# Reading a minibinder interface on an N-acetyltransferase

The target is an N-acetyltransferase from Bacteroidales: MAEKEYKDSASRDGYIITLYTDNSSKIERLFIQRDTRKELEKIWRENSNGEPIPPTCSNTQYLGKKILDTFCNGERKGVIGDYEITREPNNSISLIRTYGKGNGMQGLRECAAHFGFEIDPKWNNRQIAPNLIKFIHKLDKADKDAKE

The starting design is a 94-residue helical minibinder: SRKQELLREIERSFKKAAYLVAERAGSYEAEELMLTAPLEIKRAVEAGASAEAVKKIVRRYIDSTRVKVKDPRIRERLLAIRNRAERRIDEVLG

Structure prediction before any mutation:
């Protein structure tokens, strides 16, 4: 029986893919900057039972704190749905989405679409993830080569 | 655990460098790399990656970040972070 161990990983534009030796994967997205605000607004909409975003949440830091206060007992780190929200020591907001059970295909397809990677329609998750990782490594190498 | 202490140490040093890079070097791309690295490293360690595999991840991030940063003092600090992280990875995972 093959152990489920680390095989490879890649990240780009906040997407992180971790590949195991059986070609299963974990896909996550770290949201930074403008994308963070948009995703926090989505979290609020999905959890606020119709209440609008308070006008005092004019920036990302205030909205992230409000979400943590409202839905995560005021903790500096909280989990809501697929998201982990953290208030960093400098008060910036880190937001990570982990594509969980049943959503792994969604995450891989979103990542592929983001990078313009064409998925073979016959592939399952265990075929998509290794090929997507290789593609991301090629993009990173192309960037490094262009900086010469 | 020793692994958790390693991961916290890496997270602290990389995030501190990320904020410095954003503030002093004006590079959001470099900041993003340094914020992302601890998560990829954490997942690799949790997945049982070897010391060599984890060090490869560290080198990839530090080298890519140094390409985007021109300030020689920050570039030197990034190299020091890489060297310390690799030493600690060997001590804990080797």
């Amino acid at each position: 029986m093959a152990e489920k161990e680390y095989k490879d990983s890649a990240s780009r534009d906040g997407y992180i893919i971790t590949l195991y030796t059986d070609n299963s994967s974990k896909i996550e997205r770290l949201f930074i900057q403008r994308d963070t605000r948009k995703e926090l607004e989505k979290i609020w909409r999905e959890n606020s039972n119709g209440e609008p975003i308070p006008p005092t949440c004019s920036n990302t830091q205030y909205l992230g704190k409000k979400i943590l206060d409202t839905f995560c007992n005021g903790e500096r780190k909280g989990v809501i749905g697929d998201y982990e929200i953290t208030r960093e020591p400098n008060n910036s907001i880190s937001l990570i989405r982990t594509y969980g059970k049943g959503n792994g295909m969604q995450g891989l397809r979103e990542c592929a679409a983001h990078f313009g990677f064409e998925i073979d329609p016959k592939w399952n998750n265990r075929q998509i993830a290794p090929n997507l990782i290789k593609f991301i490594h090629k993009l990173d190498k192309a960037d490094k080569d262009a900086k010469e | 655990s020793r692994k958790q202490e390693l991961l916290r140490e890496i997270e602290r040093s990389f995030k501190k460098a990320a904020y410095l890079v954003a503030e002093r070097a004006g590079s959001y791309e470099a900041e993003e790399l340094m914020l992302t690295a601890p998560l990829e490293i954490k997942r690799a360690v949790e997945a049982g990656a070897s010391a060599e595999a984890v060090k490869k991840i560290v080198r990839r991030y530090i080298d890519s970040t140094r390409v985007k940063v021109k300030d020689p003092r920050i570039r030197e600090r990034l190299l020091a972070i890489r060297n310390r992280a690799e030493r600690r990875i060997d001590e804990v995972l080797g």

The site centers on target strands carrying S9, S11, I16, T18, K26, E28, L30 and I96, bordered by loop residues Y6 and I32 and helical residues Q33 and K147. The binder lays its second helix across these strands, with further contacts from its first and third helices.

All structures here are computer models, and every binding outcome is a prediction from them, not a measurement. Each trial mutates the reference, meaning the best design so far, and is compared with it.

## Trial 1: Y28E/E29D/V67R

Y28E/E29D/V67R is predicted to strengthen binding and becomes the reference. On helix 2, binder Y28 only rested against target Q33, whereas glutamate also hydrogen-bonds to it. On helix 3, binder V67 touched target K147; the longer arginine reaches K144 too and forms a backbone hydrogen bond with K147. Binder position 29 has no steady contact before or after. Either new hydrogen bond could help, but their effects cannot be separated.

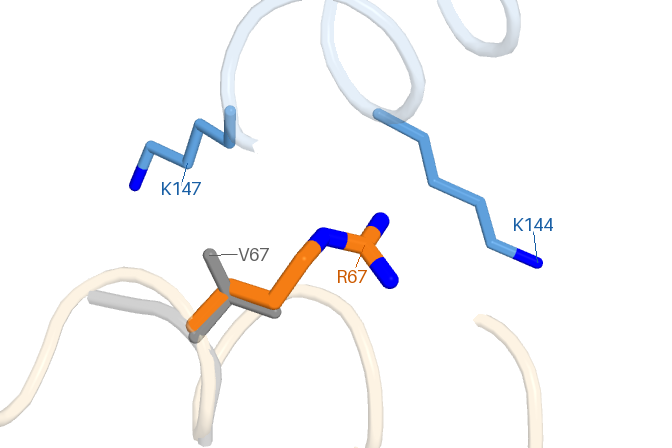
V67R beside target K144 and K147, with the old side chain gray, the new one orange and target residues blue. Dashes in these pictures mark polar contacts in a single prediction; the description keeps to bonds found in a majority of the models.

## Trial 2: T36M/G48N

T36M/G48N also strengthens predicted binding, and both mutations are kept. Binder T36, in helix 2, reached only target I16. Methionine, long and flexible, spreads over S11, R12, G14, I16 and L30. In the following binder loop, G48 grazed target Y6, while asparagine hydrogen-bonds to target E3. Broader packing is a plausible source of the gain, though the loop may contribute.

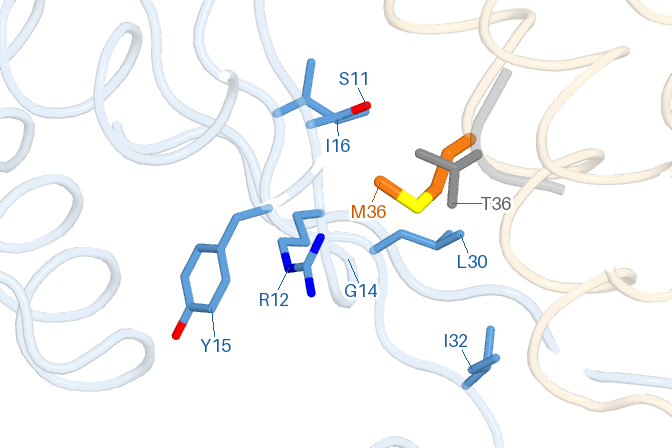
T36M among target S11, R12, G14, I16 and L30.

## Trial 3: A49V

With A49V, predicted binding weakens sharply, and the reference stands. Binder A49 sits in the loop between helices 2 and 3, against target Y6. The valine variant yields no reliable complex, so its contacts are unknown. A branched side chain probably needs more room than this spot offers.

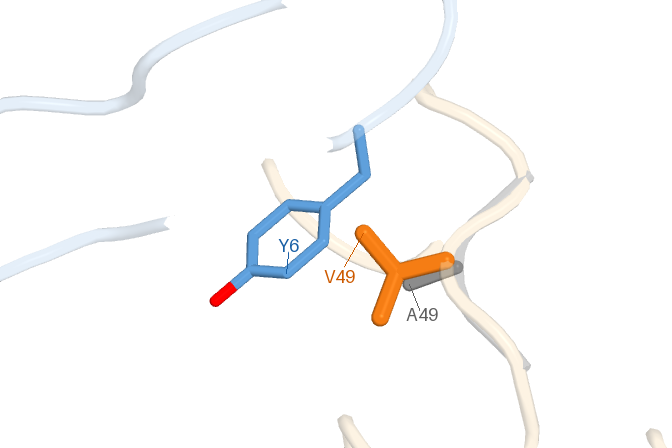
A49V near target Y6, with the variant overlaid on the earlier design's pose.

## Trial 4: Y19Q/E32Y/I57Y

Y19Q/E32Y/I57Y is predicted to weaken binding greatly and is discarded. In the reference, binder Y19 hydrogen-bonds to target E88 and touches N90. Binder E32 lies against target D13 and I32 and bonds to the G14 backbone, while binder I57 leans on target Y6. The variant cannot be placed with confidence. Either new tyrosine might crowd the interface, but no single mutation can be blamed.

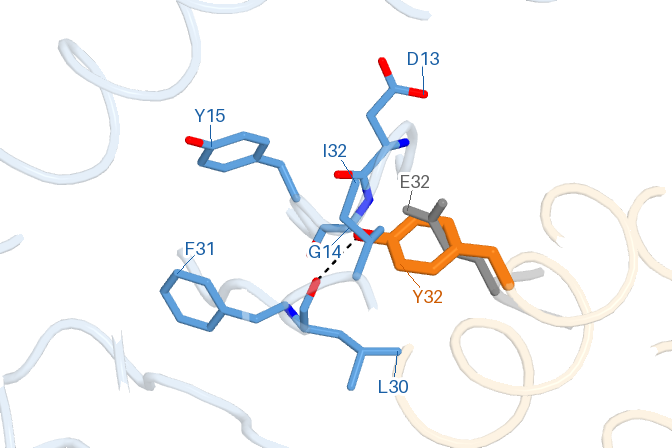
E32Y near target D13, G14, L30, F31 and I32.

## Trial 5: E32H

E32H is predicted to strengthen binding, so it joins the reference. The binder's glutamate lay beside target D13, another acid. Histidine instead packs against target L30, F31 and I32 and hydrogen-bonds to the backbone at L30 and I32. One helical turn away, binder E28 gains contact with target I32 and backbone hydrogen bonds at Q33 and R34. The likely lesson is that a compact polar ring suits this exposed backbone while removing a charge repulsion.

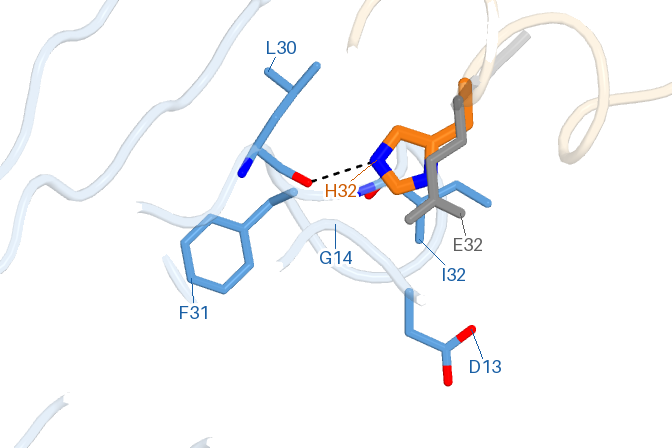
E32H beside target D13, G14, L30, F31 and I32.

## Trial 6: M36Q/A53G

Predicted binding weakens with M36Q/A53G, and neither mutation is retained. Glutamine at binder 36 keeps methionine's contacts with target G14, I16 and L30, adding hydrogen bonds to S11 and the G14 backbone. Glycine at binder 53 loses the alanine's contact with target Y6, and binder E28 loses its backbone bonds. Burying a polar amide may be costly, as may putting glycine in a helix. Extra hydrogen bonds do not guarantee a gain.

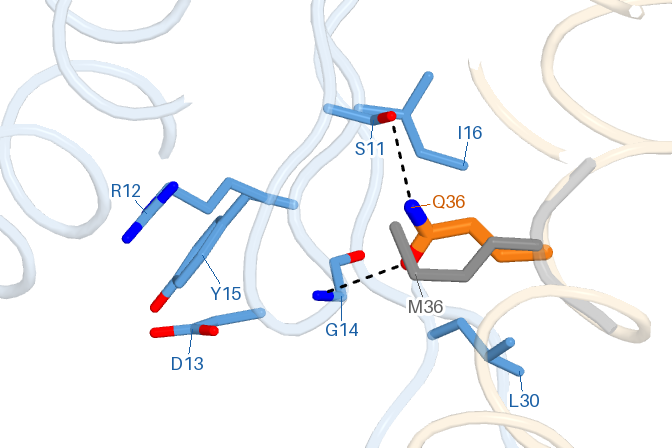
M36Q near target S11, G14, I16 and L30.

## Trial 7: M36W/E40L/I57Y

M36W/E40L/I57Y brings a large drop in predicted binding and is set aside. No dependable pose emerges. Rigid tryptophan replaces the binder methionine lying over target I16 and L30, and leucine cannot supply binder E40's hydrogen bonds to target S9 and S11. I57Y again adds bulk beside target Y6. It is shared with trial 4, making it suspect, but it never appears alone.

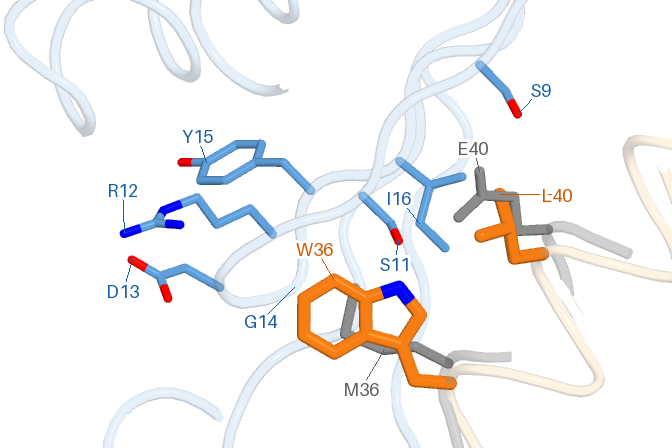
M36W and E40L near target S9, S11, G14 and I16.

## Trial 8: L35Q/R43N/R67Y

L35Q/R43N/R67Y is predicted to weaken binding, leaving the reference unchanged. Binder L35 scarcely reached target L30; glutamine packs there and hydrogen-bonds to target S94. Binder R43 lay across target T18, K26 and E28, forming a salt bridge with E28. Asparagine hydrogen-bonds to these residues but has no charge. Tyrosine at binder 67 keeps target K147 and exchanges K144 for E148. Elsewhere, binder K15 loses its salt bridge to target E88. Lost charge pairing could explain the result, though the cause is not isolated.

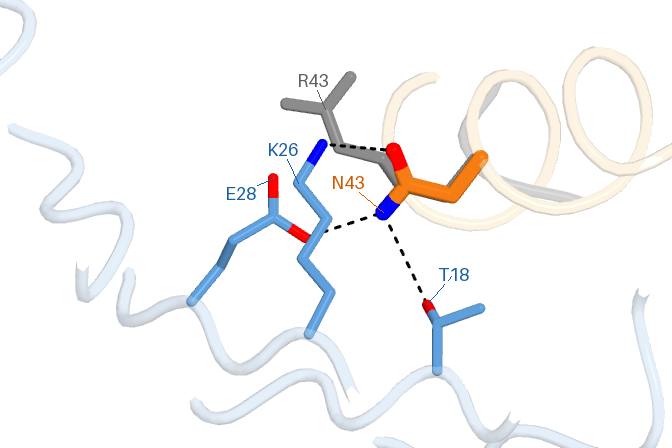
R43N facing target T18, K26 and E28.

## Trial 9: R43H

R43H leaves predicted binding about the same and is not adopted. Like arginine, the binder's histidine packs against target T18, K26 and E28. A hydrogen bond replaces the salt bridge to E28, and a positive charge no longer sits close to K26. These effects may cancel, suggesting that this salt bridge is dispensable.

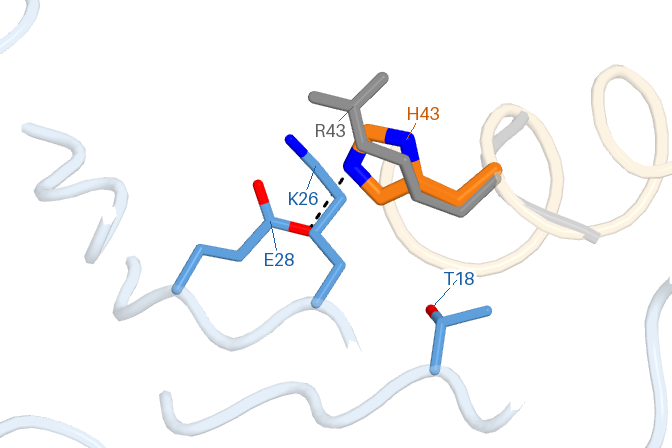
R43H facing target T18, K26 and E28.

## Trial 10: L35F/E40L/A44M

For L35F/E40L/A44M, predicted binding is far weaker, and the variant is dropped. Phenylalanine at binder 35 reaches target L30, E88 and S94, and methionine at binder 44 touches target Y6, as alanine did. Leucine at binder 40 keeps target I16 but loses the hydrogen bonds to S9 and S11. Binder E28 also loses its backbone bonds. Added hydrophobic bulk seems a poor substitute for these polar contacts.

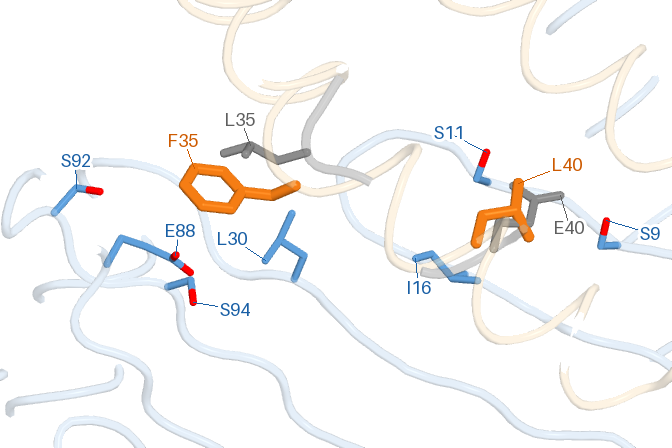
E40L and L35F near target S9, S11, I16, L30, E88 and S94.

## Trial 11: E40G

E40G alone is predicted to weaken binding, so glutamate stays. Glycine cannot bond to the hydroxyls of target S9 and S11 and only brushes I16. Binder E28 again loses its backbone bonds. Together with both E40L variants, this suggests that the serines want a hydrogen-bond acceptor, although glycine may also loosen helix 2.

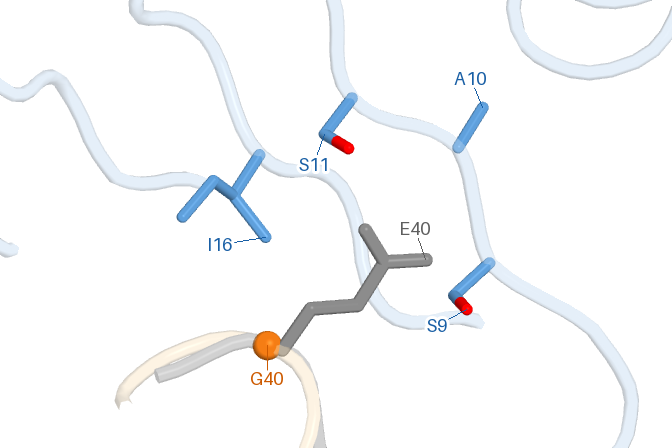
E40G opposite target S9, S11 and I16.

## Trial 12: A49W/R60M

A49W/R60M is predicted to weaken binding severely and is not carried forward. The binder adopts a different pose. Where binder A49 touched only target Y6, tryptophan also spans S9, S11, I16 and T18, hydrogen-bonding to T18. Methionine at binder 60 loses arginine's hydrogen bonds to target S11 and the S9 backbone. As with A49V, a larger residue appears not to fit the original arrangement, though R60M may share responsibility.

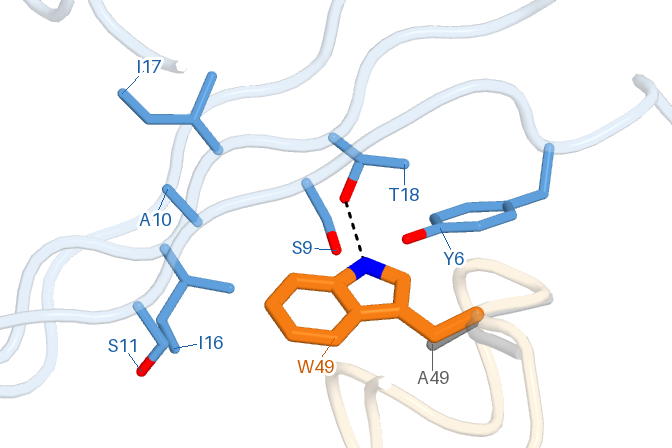
A49W near target Y6, S9, S11, I16 and T18, with the old binder overlaid on the variant's pose.

## Trial 13: A47H

A47H makes no appreciable difference to predicted binding, and the reference keeps alanine. At the end of helix 2, binder A47 touches target E5, Y6 and Y20 and shares a backbone-to-backbone hydrogen bond with Y6. Histidine preserves all this and adds hydrogen bonds to target Y20 and the K4 backbone. The contacts do not explain why these bring no gain.

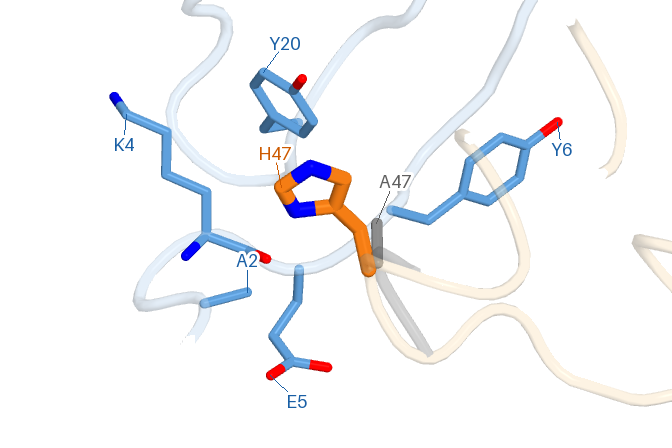
A47H beside target K4, E5, Y6 and Y20.

## Trial 14: E28W/L39K

E28W/L39K weakens predicted binding, and both mutations are left behind. Binder E28 had backbone hydrogen bonds at target Q33 and R34 and a salt bridge to R34; tryptophan makes no lasting contact. Binder D29 loses its own salt bridge to R34 as well. Lysine at binder 39 still meets target I16 and I96, as leucine did, but brings a charge to this nonpolar patch. Either change could account for the loss.

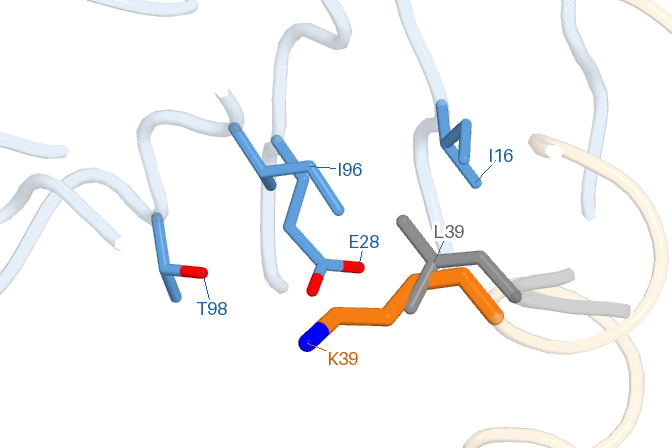
L39K near target I16, E28 and I96.

## Trial 15: I57E

I57E is predicted to weaken binding and is not kept. Binder I57 rested on target Y6, whereas glutamate only skims Y6 and S9. Nearby, binder R60 loses its bond to the target S9 backbone. Given the two I57Y variants as well, this position probably prefers a medium-sized aliphatic side chain.

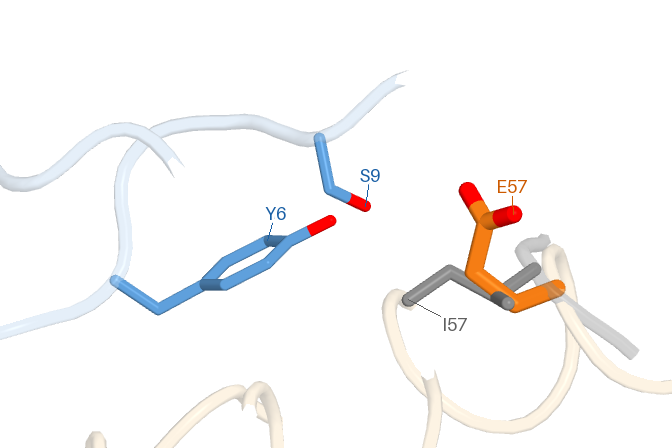
I57E near target Y6 and S9.

## What this target asks of a binder

The best design overall comes from trial 5. It carries Y28E/E29D/E32H/T36M/G48N/V67R, has a confidently modeled interface, and is predicted to bind far more strongly than the start.

Its sequence is: SRKQELLREIERSFKKAAYLVAERAGSEDAEHLMLMAPLEIKRAVEANASAEAVKKIVRRYIDSTRRKVKDPRIRERLLAIRNRAERRIDEVLG

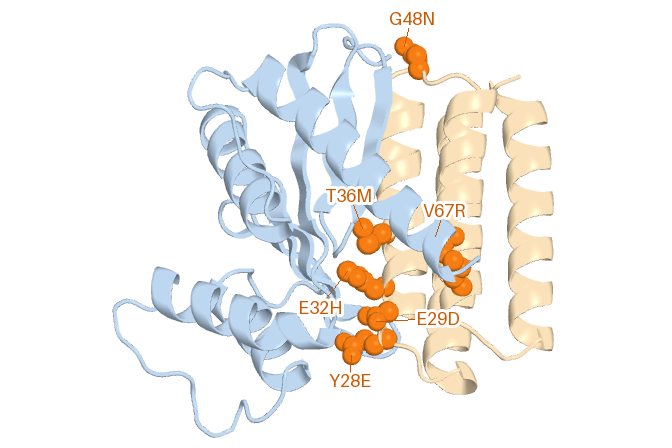
The final complex, with the target pale blue, the binder pale orange and side chains that differ from the start as orange spheres.

The predictions favor a binder whose helix 2 carries most of the interface. Acids at binder 28 and 29 pair with target R34, and histidine at binder 32 meets the backbone at target L30 and I32. Nonpolar binder M36 and L39 cover target I16, L30 and I96. Binder E40 hydrogen-bonds to target S9 and S11, supported by R60 and Y61 from helix 3. Of the retained mutations, only E32H is tested alone.

Around target Y6, the models favor compact nonpolar binder residues: alanine at 49, isoleucine at 57 and, less certainly, alanine at 44 and 53. Binder positions 43 and 47 both tolerate histidine. The predictions argue against enlarging binder 49, charging 57, removing the carboxylate at 40, or leaving an acid at 32 beside target D13.